# Designing a minibinder for a SET domain-containing protein

Our target is a SET domain-containing protein from Tectomicrobia bacterium.

Target sequence: MVSPYPNSLWPVRSRRNAWEDGMKVRVRIHPSPIAGQGLFAAQDIRKGTRIIEYTGEKISKAESTRRLAEGNAYIFEFNNRYDIDGEGLENTARYINHSCAPNCEVEKTTKSIWILALRHIKAGEELTYNYGYDAKKYRCHCGAPQCCGYILDEEYW

Starting binder: QRARPRRRQSLLGFLDDEQRAAWERMVASGGSDEDLLDFLERVADDLDPEDRRDFRALIAARFGRR

Modelled complex:
Amino acid sequence: MVSPYPNSLWPVRSRRNAWEDGMKVRVRIHPSPIAGQGLFAAQDIRKGTRIIEYTGEKISKAESTRRLAEGNAYIFEFNNRYDIDGEGLENTARYINHSCAPNCEVEKTTKSIWILALRHIKAGEELTYNYGYDAKKYRCHCGAPQCCGYILDEEYW
Amino acid sequence: QRARPRRRQSLLGFLDDEQRAAWERMVASGGSDEDLLDFLERVADDLDPEDRRDFRALIAARFGRR
Repeated sequence: MVSPYPNSLWPVRSRRNAWEDGMKVRVRIHPSPIAGQGLFAAQDIRKGTRIIEYTGEKISKAESTRRLAEGNAYIFEFNNRYDIDGEGLENTARYINHSCAPNCEVEKTTKSIWILALRHIKAGEELTYNYGYDAKKYRCHCGAPQCCGYILDEEYW
Repeated sequence: QRARPRRRQSLLGFLDDEQRAAWERMVASGGSDEDLLDFLERVADDLDPEDRRDFRALIAARFGRR
């Protein structure tokens, strides 16, 4: 078994949700060679596909700073007024690990944060994006040849 | 073109693996706020100026300093 949860809770979508002419991309959470748990493609994904939204509570900059100071590692910078706190377990995108040579990128709209496929992704591949950190603190185990050894935006390598 | 959105680093995100292990040991042993602050100040001294500014803002938010 690759999932600690019943398969019936996993990416079965009702036809009502598909009426918007979109089907959710199937993904699966399981242990990752990169770090802890990871999010994996459960189907082939075409380049440019919006795979999953990074969701969470909209919080003020002051509240964001307070939560970061208390150790919350799941906050996304959103706009000048607020950030998105993705620590909640309903945010499945929280399981996506960092890579220095990622297969996904982050797209911010005026209301949402989406994870997009940078290229064709085969079923079974781990989804990754560059977290965009600007300090060499977390060791990176993504395995990419060009990896600088840290979870770091490439502009700081 | 597009602004590159990014994950924000938490207070502990500025610590490397060795520093984080030391921090966890200090907290588990009941380390005082003073001891914890002294530890974080040493971490801050080794950071680049921009990171140091961000890190110290988080220290202030956690311990009420400044």

Every structure here is computed, and every verdict on binding is a prediction drawn from those structures rather than a measurement.

## 1. Q9P

The Q9P replacement is predicted to leave affinity about unchanged. In the starting design, binder loop residue Q9 rests against target Y133. The proline variant cannot be placed reliably on the target, so we cannot say what becomes of that contact. The starting design remains our reference, the best so far.

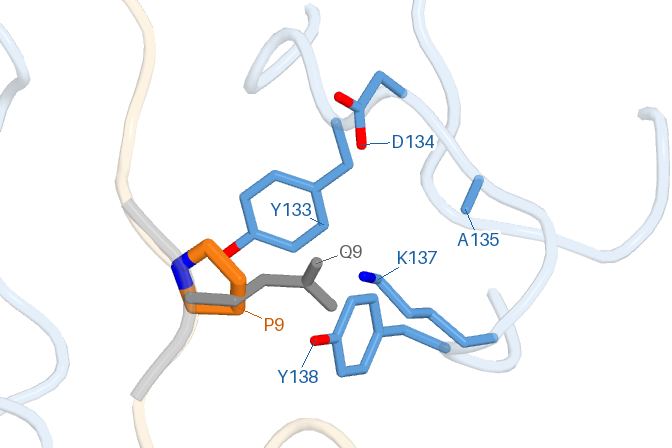
Q9P near target Y133, D134 and A135, with the old side chain gray, the new one orange and target residues blue. The close-ups each come from a single predicted structure, whose polar contacts are dashed; a bond that most other predictions lack is treated as absent in the text.

## 2. R7I and L58Y

Next comes the binder carrying R7I and L58Y, which is predicted to bind less well than the reference. Loop residue R7 lies against target Y74, F76, Y131 and Y133, and hydrogen-bonds to Y129 and the A73 backbone. L58, in the binder's third helix, meets target T65, L68 and A69. The variant's placement is uncertain. Isoleucine cannot make arginine's side-chain hydrogen bonds, but either replacement could be responsible, and we keep neither.

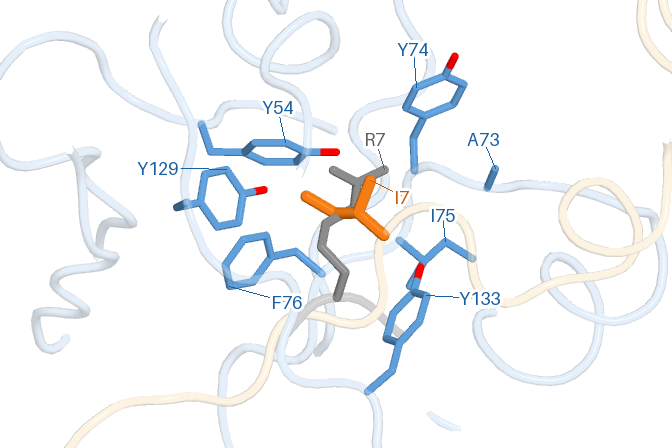
R7I among target A73, Y74, F76 and Y129.

## 3. L11K, R20T, D51E and R62K

For L11K, R20T, D51E and R62K, the predicted call is worse. Binder L11 and R62 hydrogen-bond to the target backbone at L68 and A69 respectively, while R20 grazes target Y138. Binder D51 sits near target D134, a pairing of negative charges that glutamate would preserve. With no dependable model of the complex, we cannot assign blame. The reference stands.

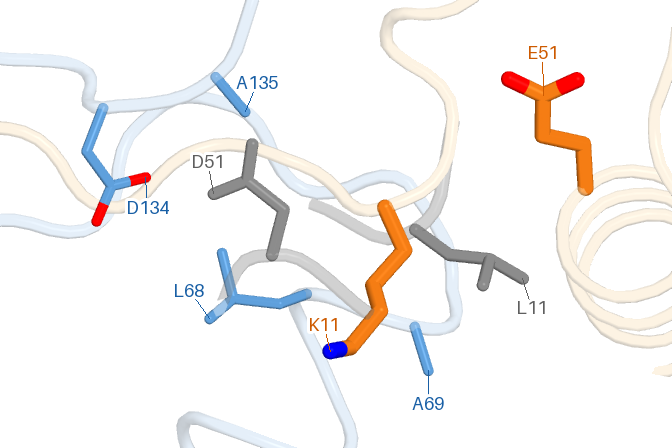
L11K and D51E with target L68, A69, D134 and A135.

## 4. L12E and D51I

Together, L12E and D51I are predicted to boost affinity. Binder loop position 12 only brushes the target, at Y138 before and at G71 and Y138 afterward. In the third helix, I51 keeps the contact with target A135 and removes a negative charge beside D134. Binder R7 also gains contact with target Y54, and R62 with A69. Relief of repulsion is a plausible explanation, though neither replacement is tested alone. This becomes the reference.

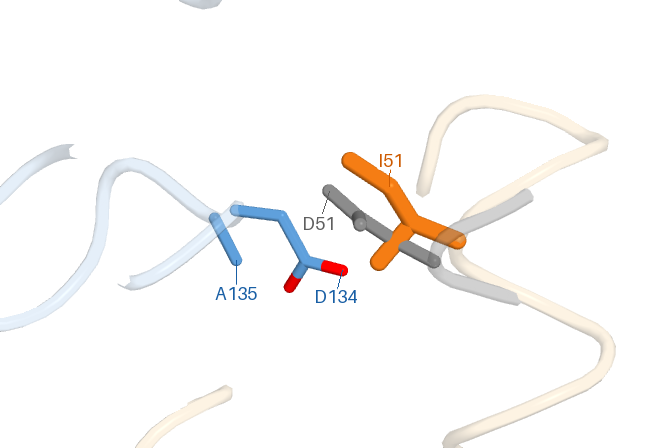
D51I beside target D134 and A135.

## 5. R8A

With R8A, the binder is predicted to fall far short of the reference. Loop residue R8 forms a salt bridge with target D83, hydrogen-bonds to S64 and lies along L68, I75 and E77. Alanine has neither the reach nor the charge for that job, which probably explains the loss, and no convincing complex emerges. We keep R8.

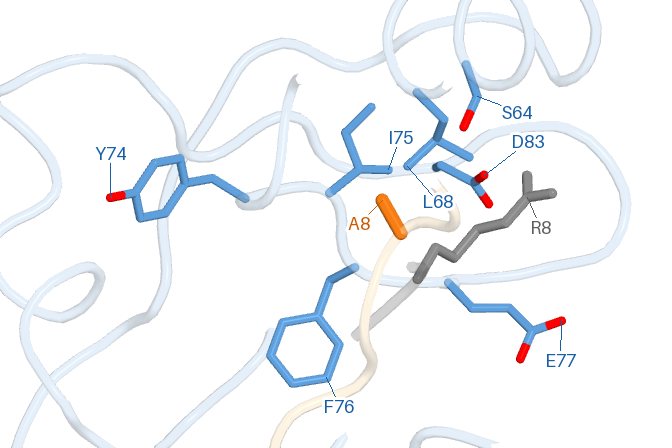
R8A, overlaid on the earlier design's pose, near target S64, I75, E77 and D83.

## 6. P5R, R8V, F14L and R62Y

Take P5R, R8V, F14L and R62Y, and the predicted call is far worse. In the reference, binder P5 touches target V106 and K108, F14 touches A135, and R62 meets A69. The new arrangement is unresolved. Losing R8 could be enough, as we just saw, though the other replacements may contribute. None is retained.

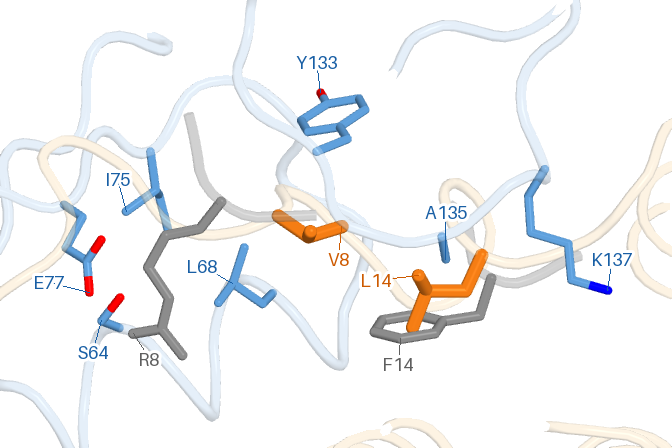
R8V and F14L, overlaid on the earlier design's pose, with target S64, I75, E77 and A135.

## 7. F14Y

The F14Y replacement is expected to strengthen binding. Both rings rest on target A135 from the binder's loop, and binder I51 now also contacts target D134. Tyrosine adds a hydroxyl, but no new hydrogen bond appears, so the contacts do not fully explain the gain. We carry Y14 into the new reference.

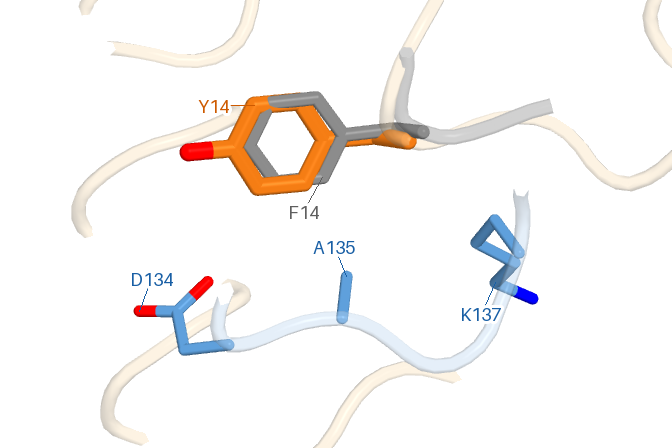
F14Y beside target D134, A135 and K137.

## 8. Q9Y, Y14V, L15E and L58W

Now the binder carries Q9Y, Y14V, L15E and L58W, and is predicted to bind far less well than the reference. Binder Q9 has been touching target Y133 and hydrogen-bonding to the backbone of D134 and A135, while L15 skims K137. Valine removes the ring at position 14, and tryptophan adds bulk against the target helix bearing T65, L68 and A69. Without a trustworthy placement, these remain suspects only. The reference holds.

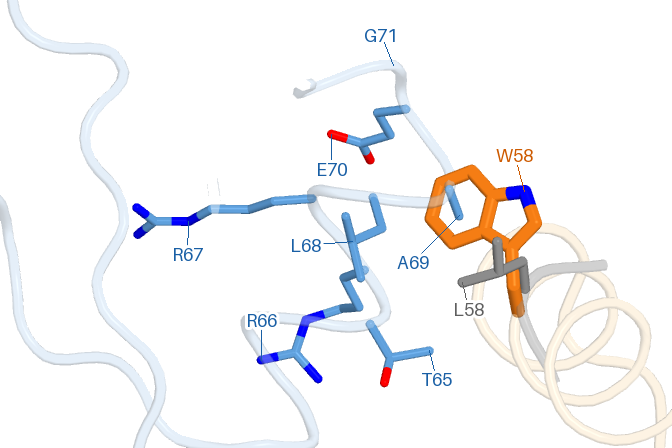
L58W, overlaid on the earlier design's pose, by target T65, L68 and A69.

## 9. R7P

For R7P, the computed call is far worse. Proline still touches target F76 and Y131, but loses Y54, Y74, Y129 and the hydrogen bonds arginine made. Binder Y14 and I51 also lose contact with target A135. Proline is short and lacks a backbone NH, so it likely can neither fill this aromatic site nor pair with the Y131 backbone. R7 stays.

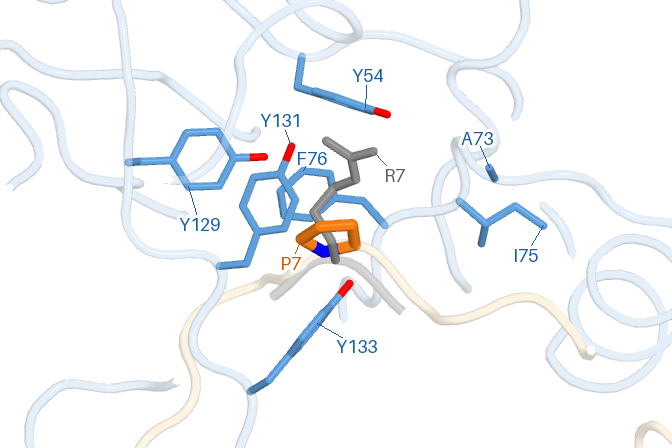
R7P among target Y54, F76, Y129 and Y131.

## 10. R4I, S10P, E12Q and I51N

The combination of R4I, S10P, E12Q and I51N is predicted to raise affinity. Binder position 4 gives up its salt bridge to target D153 and finds no lasting partner. P10 keeps target G71 and trades L68 for A73 and Y133, and its ring may stiffen the binder's loop. Q12 hydrogen-bonds to the target's G71 backbone.

N51 keeps target A135 and adds hydrogen bonds to D134, including its backbone. An uncharged amide seems well suited to this acidic neighbor. We cannot divide the credit, and all four replacements enter the reference.

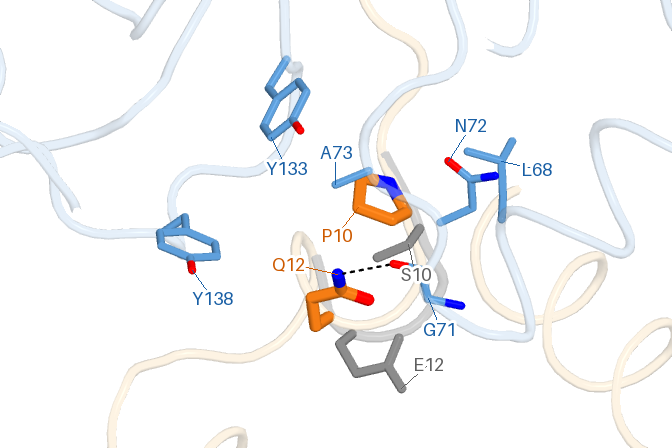
S10P and E12Q with target G71, A73 and Y133.

## 11. R6E and R7E

Carrying R6E and R7E, the binder is predicted to trail the reference by a wide margin. Binder R6 pairs backbones with target E77 and forms a salt bridge to it. Glutamate would turn that attraction into repulsion, while at position 7 it reverses the charge facing the target's aromatic rings. Both are plausible costs, but the variant has no credible bound position. We keep both arginines.

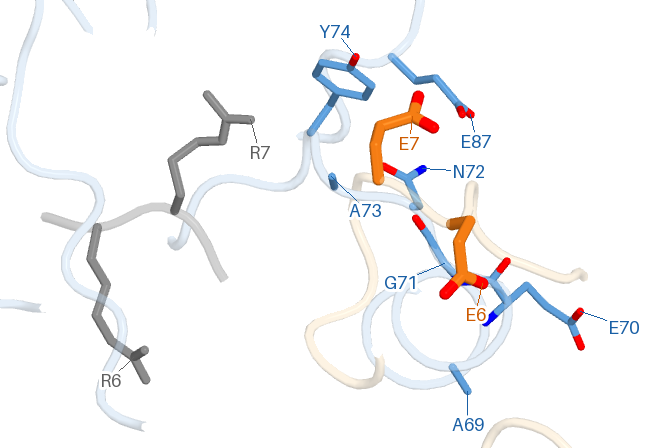
R6E and R7E, overlaid on the earlier design's pose, with target G71, A73, Y74 and E87.

## 12. Q12W

For Q12W, the predicted call is far worse. Tryptophan still touches target G71 but loses the hydrogen bond to its backbone. Binder P10 also leaves target Y133, and N51 loses a hydrogen bond to D134. Leucine and glutamate served here in earlier references, so the bulky ring may be unsettling its surroundings. Q12 stays.

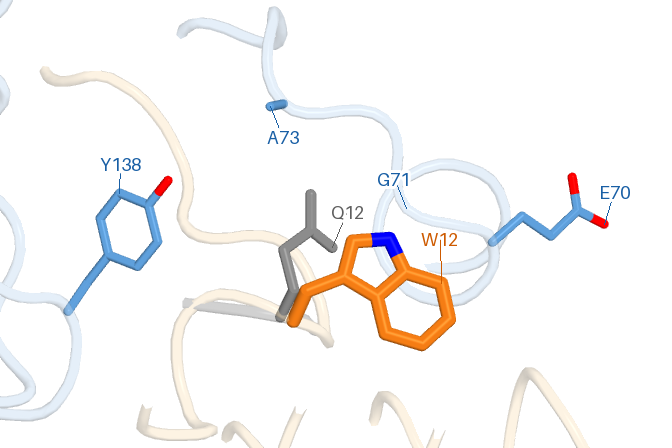
Q12W near target E70, G71 and A73.

## 13. R6N, R8K, L11M and L47M

The replacements R6N, R8K, L11M and L47M are predicted to weaken binding. N6 gains backbone hydrogen bonds with target N130 and Y131 but loses the E77 salt bridge. K8 forms salt bridges with target E77 and D83, yet loses S64 and sits near the positive K61. M11 preserves leucine's contacts, while M47 lets go of target K137. Binder P5 also stops resting on target V106 and K108. The new contacts apparently do not make up for the losses, and the reference is unchanged.

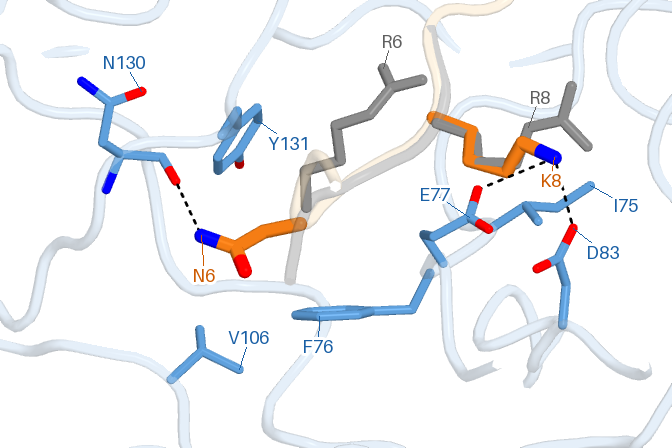
R6N and R8K with target E77, D83, N130 and Y131.

## 14. P5K, R7T, Y14W and R20L

Consider the binder with P5K, R7T, Y14W and R20L, which is expected to bind much more weakly than the reference. Lysine replaces a proline lying beside the target's own K108, and threonine lacks R7's reach. Y14 and R20 have been resting on target A135 and Y138. The complex is too uncertain to interpret, though the result fits the other losses of R7. Nothing carries forward.

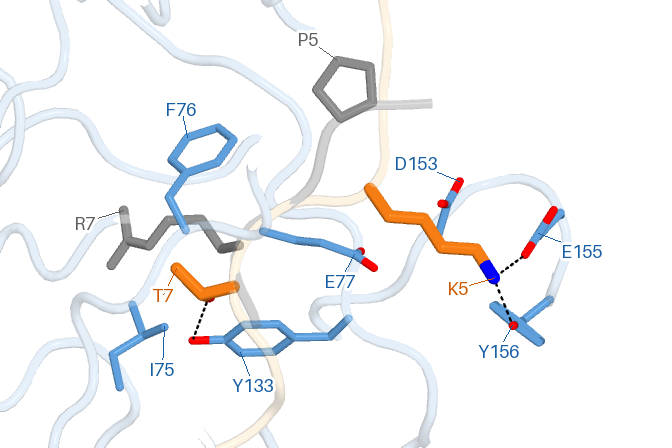
P5K and R7T with target I75, F76, E77 and Y133.

## 15. R6Y and Y14V

With R6Y and Y14V, the computed call is far worse. Tyrosine cannot form R6's salt bridge with target E77, and valine offers less surface to target A135. No reliable placement tells us which matters more. We retain the reference.

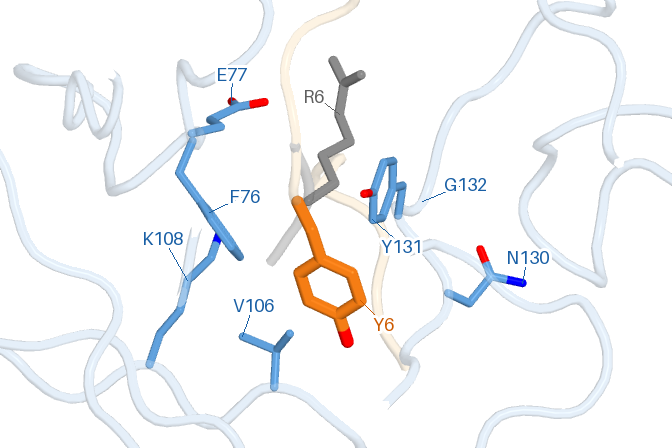
R6Y near target F76, E77 and G132.

## 16. Q9W

The Q9W replacement is predicted to cut affinity sharply. Tryptophan keeps target Y133 and reaches K137 and Y138, but loses the hydrogen bond to the D134 backbone. Although binder N51 gains a hydrogen bond to target K137, R7 loses contact with target Y129, P10 with Y133 and Y14 with A135. Since proline made little difference here earlier, bulk seems a likelier culprit than the missing hydrogen bond. We keep Q9.

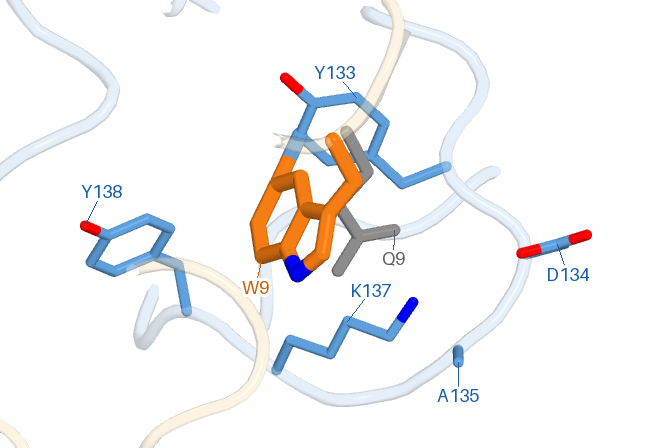
Q9W beside target Y133, D134, K137 and Y138.

## What this target wants

Our best design is variant 10, carrying R4I, S10P, L12Q, F14Y and D51N relative to the start. It is predicted to bind far better than the starting design, and its interface is modelled with confidence.

Final binder: QRAIPRRRQPLQGYLDDEQRAAWERMVASGGSDEDLLDFLERVADDLDPENRRDFRALIAARFGRR

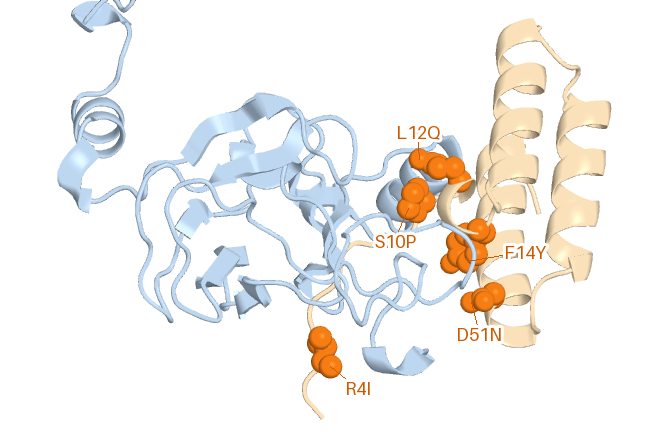
The final complex, with the target pale blue, the binder pale orange and side chains that differ from the start as orange spheres.

The predictions favor an interface built on binder loop positions 5 to 12, with arginine at 7 among the target's aromatic rings and at 8 reaching S64 and D83. Single replacements support both. R6 against target E77, P5 against F76, V106 and K108, and L11 against A69 also look worth keeping, though they change only in combination.

Around that core, the predictions favor tyrosine at binder position 14 and, as a group, proline at 10, glutamine at 12 and asparagine at 51. They argue against shortening R7 or R8, against tryptophan at 9 or 12 and, more tentatively, against a negative charge at 51 beside the target's D134.